The target is a DUF4375 domain-containing protein, and the sequence used here may represent just one domain of it.

Target: MITINMLTQNQKLSDFEDVIAFFDKIYKCIPCESELSTKLDRNAFYAFVVIHTISHWQSDGWCNLLWNYATAKYVVPAMKAVNLPQIADAFEQVEQTYPFSYSECENEKELCSLGNFIENPRQKRKYISSERLLSMSDEQRQTYSKNFLAKLQILDELVTPLWDYQAPEQEIWQPVIDFINQHIEKQSI

The binder is a helical miniprotein of 65 residues.

Starting design: MLSIEERRKIKRRLFEEFLREHFGIDDFSMEEFKRNPDYNQNGPYSWQLVTKLILLFIRYMRELN

Predicted structure:
Amino acid sequence: MITINMLTQNQKLSDFEDVIAFFDKIYKCIPCESELSTKLDRNAFYAFVVIHTISHWQSDGWCNLLWNYATAKYVVPAMKAVNLPQIADAFEQVEQTYPFSYSECENEKELCSLGNFIENPRQKRKYISSERLLSMSDEQRQTYSKNFLAKLQILDELVTPLWDYQAPEQEIWQPVIDFINQHIEKQSI
Amino acid sequence: MLSIEERRKIKRRLFEEFLREHFGIDDFSMEEFKRNPDYNQNGPYSWQLVTKLILLFIRYMRELN
Repeated sequence: MITINMLTQNQKLSDFEDVIAFFDKIYKCIPCESELSTKLDRNAFYAFVVIHTISHWQSDGWCNLLWNYATAKYVVPAMKAVNLPQIADAFEQVEQTYPFSYSECENEKELCSLGNFIENPRQKRKYISSERLLSMSDEQRQTYSKNFLAKLQILDELVTPLWDYQAPEQEIWQPVIDFINQHIEKQSI
Repeated sequence: MLSIEERRKIKRRLFEEFLREHFGIDDFSMEEFKRNPDYNQNGPYSWQLVTKLILLFIRYMRELN
């Protein structure tokens, strides 16, 4: 089990360069995303999920994040762990619009199918491989998509002033920096 | 005021340009990455690699200030 102490070599993080280094150490140790939740200790994994979430949001918004099978179901507990409960709550409200929860999702293909089903109600059904999603009417699909987009807009408006490039860089990353530093064991003098 | 979708498309374009100009990566598609499990699971662009590249992009964008 790889720990925060092992990843940081007991050195506290100060800024975004240290966040990059922390992530890079994880990638070098565990390049397979499906192994992250089992090979990292829980706090290291939650820190990874937060870094992953903020960075992907900055590059492409929510579209890729929501459908990543290795991390999506952990965003709520990870945001709570770094003391961002308003974001955790808003993200949970988005999940509640789905016809099934992340934990009910059977595999990567079904989660990708959910994304193709709900993001755009005009997306052709050939991009949807889930039988339970295919069994739904166009009217049901449009209702799910409308509710999803409404909750997603609320989440996006909440995080935009916190995470967009106009926000001070130190403030964007400070919650995950603080969380990582809280879990570094003090060395004896 | 640009919509969320319009701002997202601009950010995506800037990231793909960054990959081309700084890493010589001209075969990455964020749209394929998003929509195709074989692309993001079995292709050359894993989620962790893309996250690393995005973190470098974020640093690059800040240095341009």

The site on the target is mostly helical. It includes a hydrophobic patch (F16, I20, F23, Y27, F48) bordered by E17 and D24, a polar stretch from H56 to N64, an acidic flank around D156 and D164, and a surface bearing N116 and Y127. All structures and effects described here are predictions, with no binding measurements behind them. Each step mutates the template, the best design up to that point.

## Step 1: position 59

R59->M is predicted to diminish binding. The arginine, on binder helix 4, forms a salt bridge with target E17 and lies against I20. Methionine touches both residues but carries no charge, which suggests that contact alone cannot replace the ion pair. The template is kept.

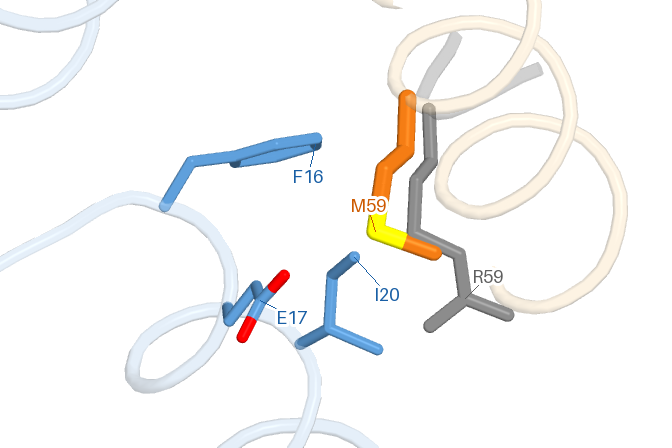
R59->M near target F16, E17 and I20, with the old side chain in gray, the new one in orange and target residues in blue. These views use one predicted model apiece and draw its polar contacts as dashes; a bond that most other predictions lack is treated as absent in the text.

## Step 2: position 57

With F57->L, the modelled interaction gets weaker, and the mutation is dropped. This helix 4 phenylalanine only grazes target Y165, and leucine makes no lasting contact. So small a change at the interface hardly explains the result.

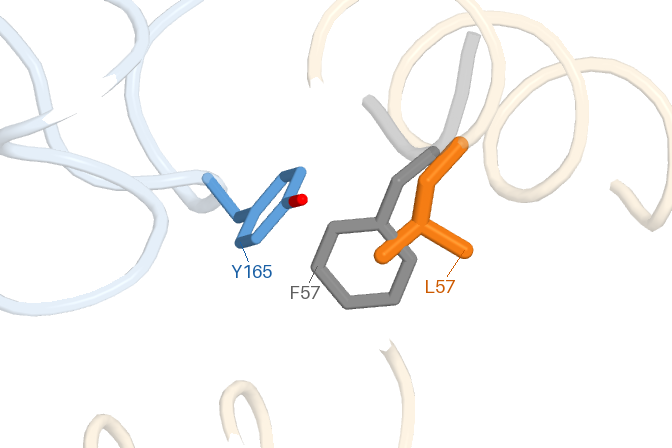
F57->L beside target Y165.

## Step 3: position 11

K11->N leaves predicted affinity about the same. On helix 1, lysine rests against target S59 and pairs with D164, whereas asparagine hydrogen-bonds to the backbone of Q58 and S59. One polar interaction appears to compensate for the other, and the template retains lysine.

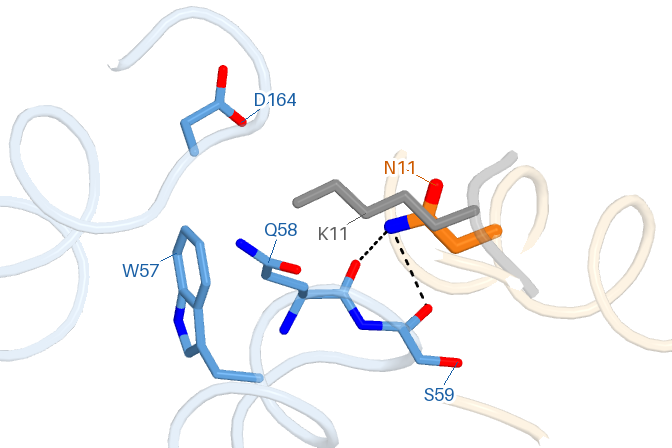
K11->N among target Q58, S59 and D164.

## Step 4: positions 4 and 54

I4->V with I54->P scores far below the template and is discarded. Beforehand, I4 on helix 1 touches target Q153 and D156, while I54 on helix 4 lies against S55, H56 and S59. The mutant cannot be placed reliably on the target. Proline lacks the amide hydrogen that a helix needs and is the likelier cause, although the mutations are not tested separately.

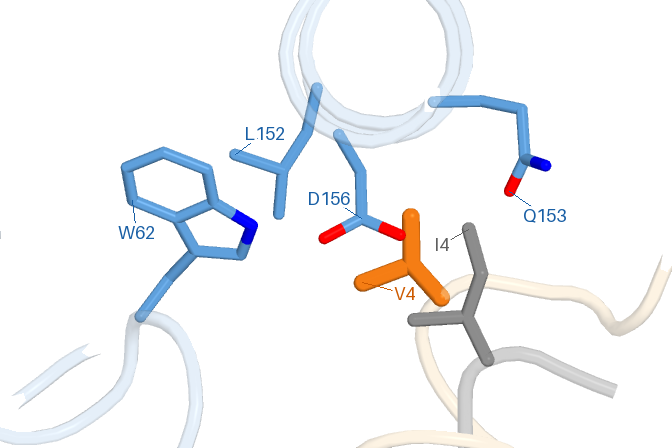
I4->V near target Q153 and D156.

## Step 5: positions 11 and 35

Together, K11->R and R35->Y are predicted to boost binding. Arginine 11 lies against target Y165, in place of lysine's contacts with S59 and D164. On helix 2, the old R35 hydrogen-bonds to target N116; tyrosine bonds to that residue through a backbone interaction and also rests against N116 and Y127.

Both new side chains have flat groups suited to aromatic neighbors, so either could be responsible. Binder T51 also gains a hydrogen bond to target H52. The double mutant becomes the template.

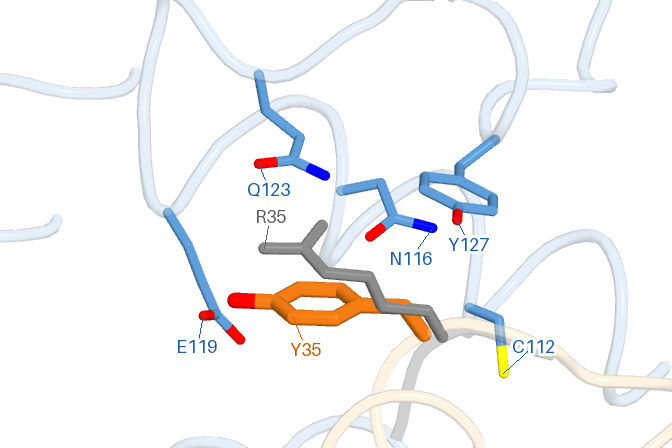
R35->Y near target N116, E119 and Y127.

## Step 6: positions 7 and 8

The pair R7->Y and R8->Y is computed to be unfavorable. At position 7, a salt bridge with target D164 gives way to a hydrogen bond. At position 8, tyrosine extends arginine's contact with D60 to W57 and G61. Removing two positive charges from helix 1, which faces acidic residues, may cost more than the rings contribute. Neither mutation is kept.

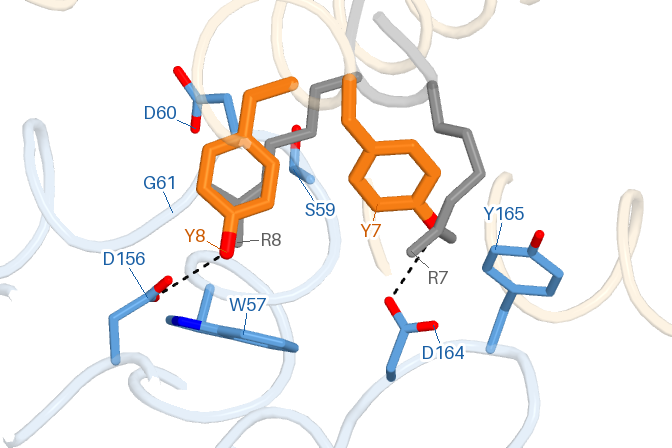
R7->Y and R8->Y near target W57, D60, G61 and D164.

## Step 7: position 4

I4->M makes no appreciable difference to predicted binding. Isoleucine now only brushes target T160, and methionine reaches D156 and T160 just as lightly. The position seems peripheral, and isoleucine stays.

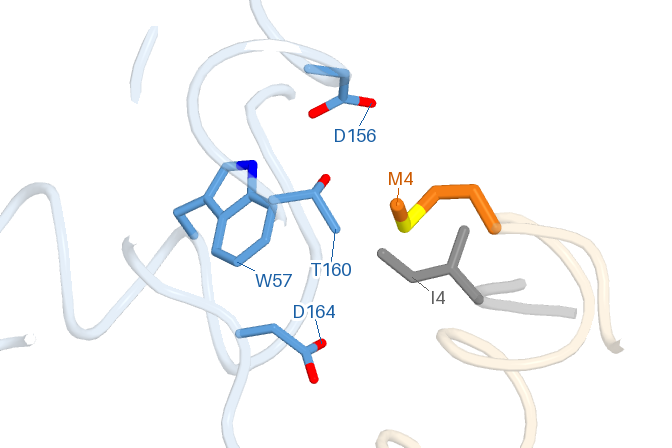
I4->M beside target D156 and T160.

## Step 8: positions 7 and 49

Predicted affinity is lower with R7->M and L49->V, so the template stands. Methionine touches target Y165 but gives up the salt bridge with D164. On helix 4, valine sits more firmly against target Y27 than leucine does, while binder K52 loses contact with that ring. As in step 6, a loss accompanies removal of the charge at position 7, but again a second mutation could be responsible.

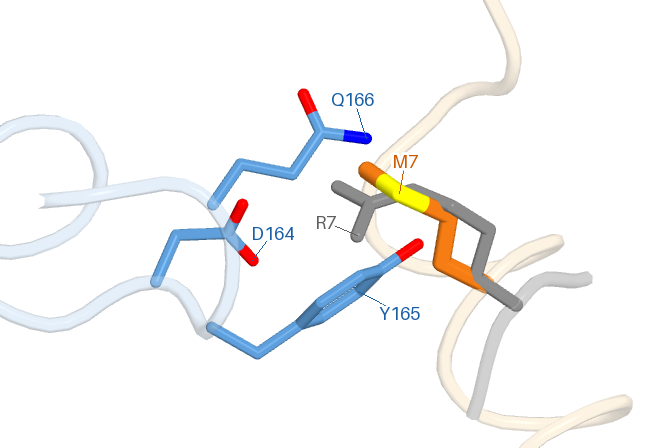
R7->M near target D164 and Y165.

## Step 9: position 34

K34->R scores level with the template and is not adopted. Either side chain extends from helix 2 along target C63 and N64 and forms a salt bridge with E119. These two long, positive residues appear interchangeable here.

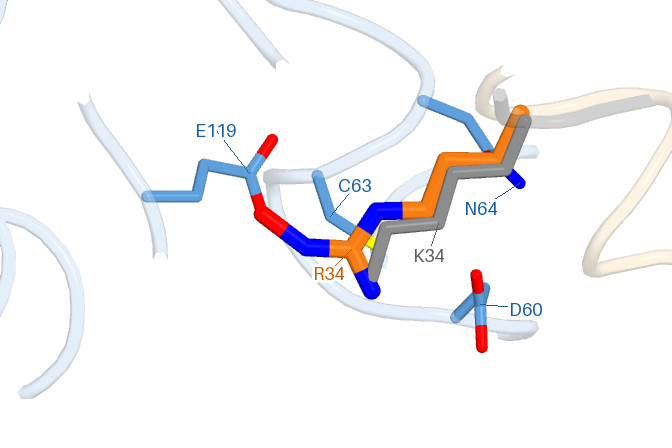
K34->R with target C63, N64 and E119.

## Step 10: position 39

After Y39->F, the modelled interaction is essentially unchanged. Neither ring on helix 3 makes sustained contact with the target, so the hydroxyl presumably has no role at the interface. Tyrosine remains.

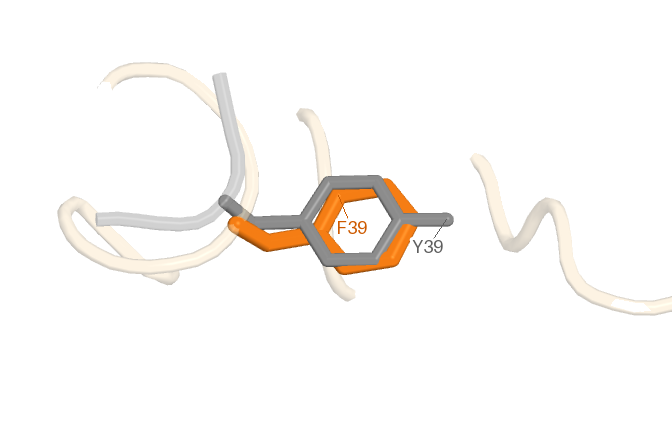
Y39->F, with no target residue close enough to be drawn.

## Step 11: position 8

R8->N is computed to be favorable and enters the template. Arginine merely lies against target D60; asparagine keeps that contact and adds a hydrogen bond to its backbone. Nearby, binder R7 switches its salt bridge from target D164 to D156, and binder R11 meets S59. A short polar side chain may let helix 1 settle more closely, which the bulky tyrosine of step 6 might not allow.

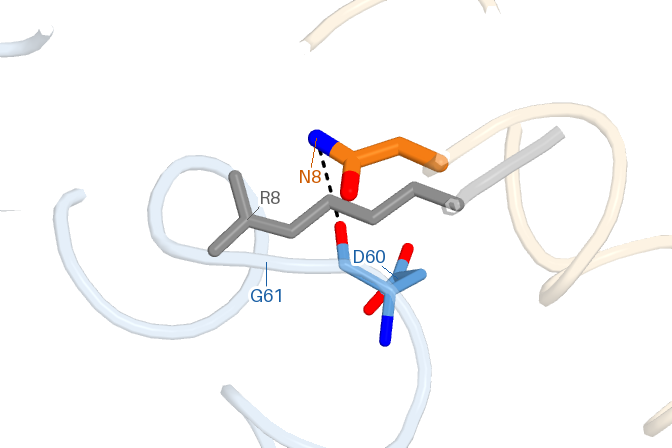
R8->N near target D60 and G61, with the old binder overlaid on the new pose.

## Step 12: positions 49 and 55

Combining L49->Y and L55->A is predicted to diminish binding sharply. Leucine 49 only skims target Y27, and tyrosine finds no stable partner. Leucine 55, also on helix 4, nestles against target F16, F23 and S55, whereas alanine just reaches I20. A gap left over the hydrophobic patch is the plausible cause, though the tyrosine may contribute. Both leucines are retained.

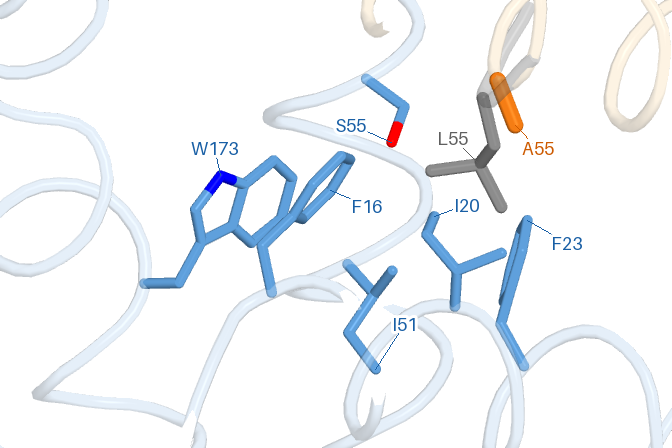
L55->A among target F16, I20, F23 and S55.

## Step 13: position 48

With Q48->M, the modelled interaction gets stronger. This helix 4 glutamine contacts target Y27, E33 and F48 and hydrogen-bonds to the backbone of I30. Methionine forfeits the bond but keeps the other contacts and also engages F23, P31 and L36. A flexible nonpolar chain probably suits this largely hydrophobic pocket better than an amide does. The mutation is carried forward.

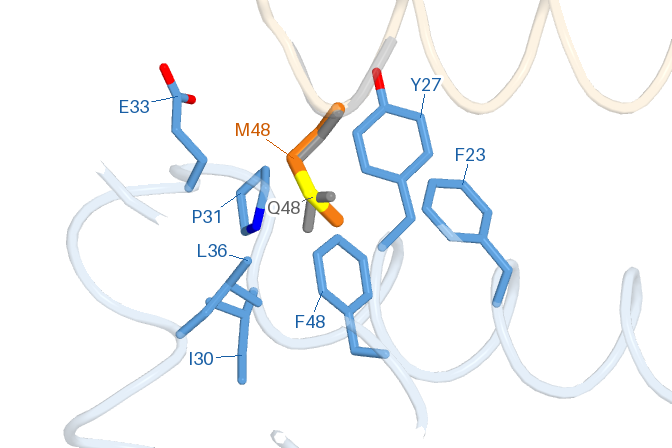
Q48->M among target F23, Y27, P31, L36 and F48.

## Step 14: positions 32 and 59

E32->G with R59->Q scores below the template and is set aside. Glycine removes a hydrogen bond to target Y127 and may loosen helix 2. Glutamine touches target F16 and I20 but loses the salt bridge with E17. The result agrees with step 1 in pointing to a positive charge at position 59, although the two effects cannot be separated here.

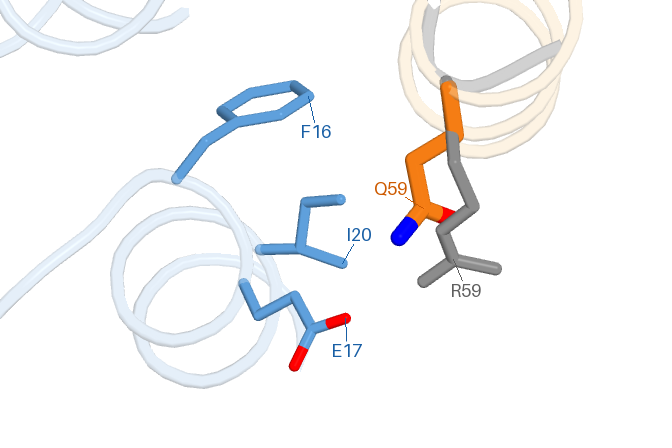
R59->Q near target F16, E17 and I20.

## Step 15: position 30

For M30->W, predicted affinity holds roughly steady. Both side chains on helix 2 rest against target D60. Elsewhere, binder K34 gains a hydrogen bond to the backbone of target C63, while binder R12 loses its salt bridge with D60. Such exchanges may cancel out, and methionine is kept.

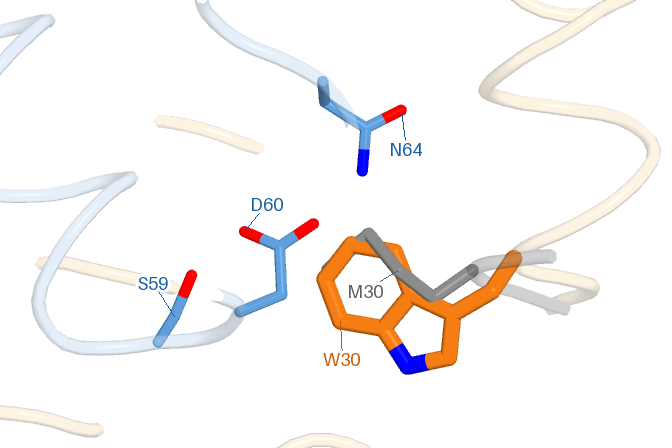
M30->W near target S59, D60 and N64.

## Step 16: positions 35 and 36

Y35->T and N36->Y are jointly computed to be unfavorable, and the template stays. By now, Y35 lies across target N116, E119 and Y127 and hydrogen-bonds with N116 and E119; threonine makes only glancing contact with C112 and N116. At loop position 36, both asparagine and tyrosine touch target Y127, while binder E32 loses its bond to that residue. The new ring apparently cannot make up for the one removed.

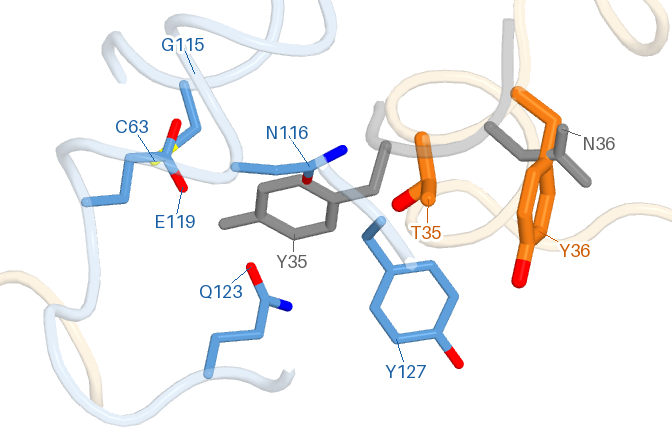
Y35->T and N36->Y near target N116, E119 and Y127.

## What the target asks of a binder

The best design carries K11->R, R35->Y, R8->N and Q48->M. It scores far above the starting design, and its interface is predicted with confidence.

Final design: MLSIEERNKIRRRLFEEFLREHFGIDDFSMEEFKYNPDYNQNGPYSWMLVTKLILLFIRYMRELN

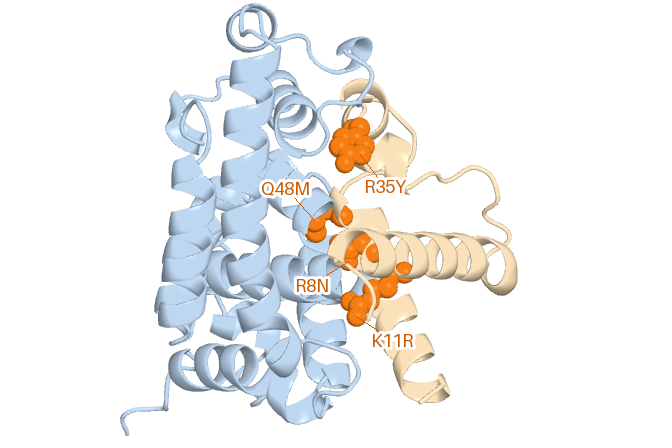
The final complex, with the target in pale blue, the binder in pale orange and the side chains that differ from the start as orange spheres.

The predictions favor an intact helix 4 that brings sizable nonpolar side chains to the hydrophobic patch, with methionine at 48 and leucine at 55, next to I54. Binder W47, T51, K52, I58, M61 and R62 also line this interface, but their contributions are untested.

Around that core, the models favor positive charges facing target acids: binder R59 at E17 and, less certainly, R7 on the acidic flank. They prefer a short polar residue at position 8, although asparagine's backbone hydrogen bond is not seen in the final model. Tyrosine at 35 and arginine at 11 are favored as a pair. Positions 4, 30, 34 and 39 tolerate the replacements tried, with no predicted gain.

The changes to avoid are neutralizing R59, replacing F57 with leucine and, on the evidence of paired mutations, shrinking L55 or Y35 or placing proline within helix 4.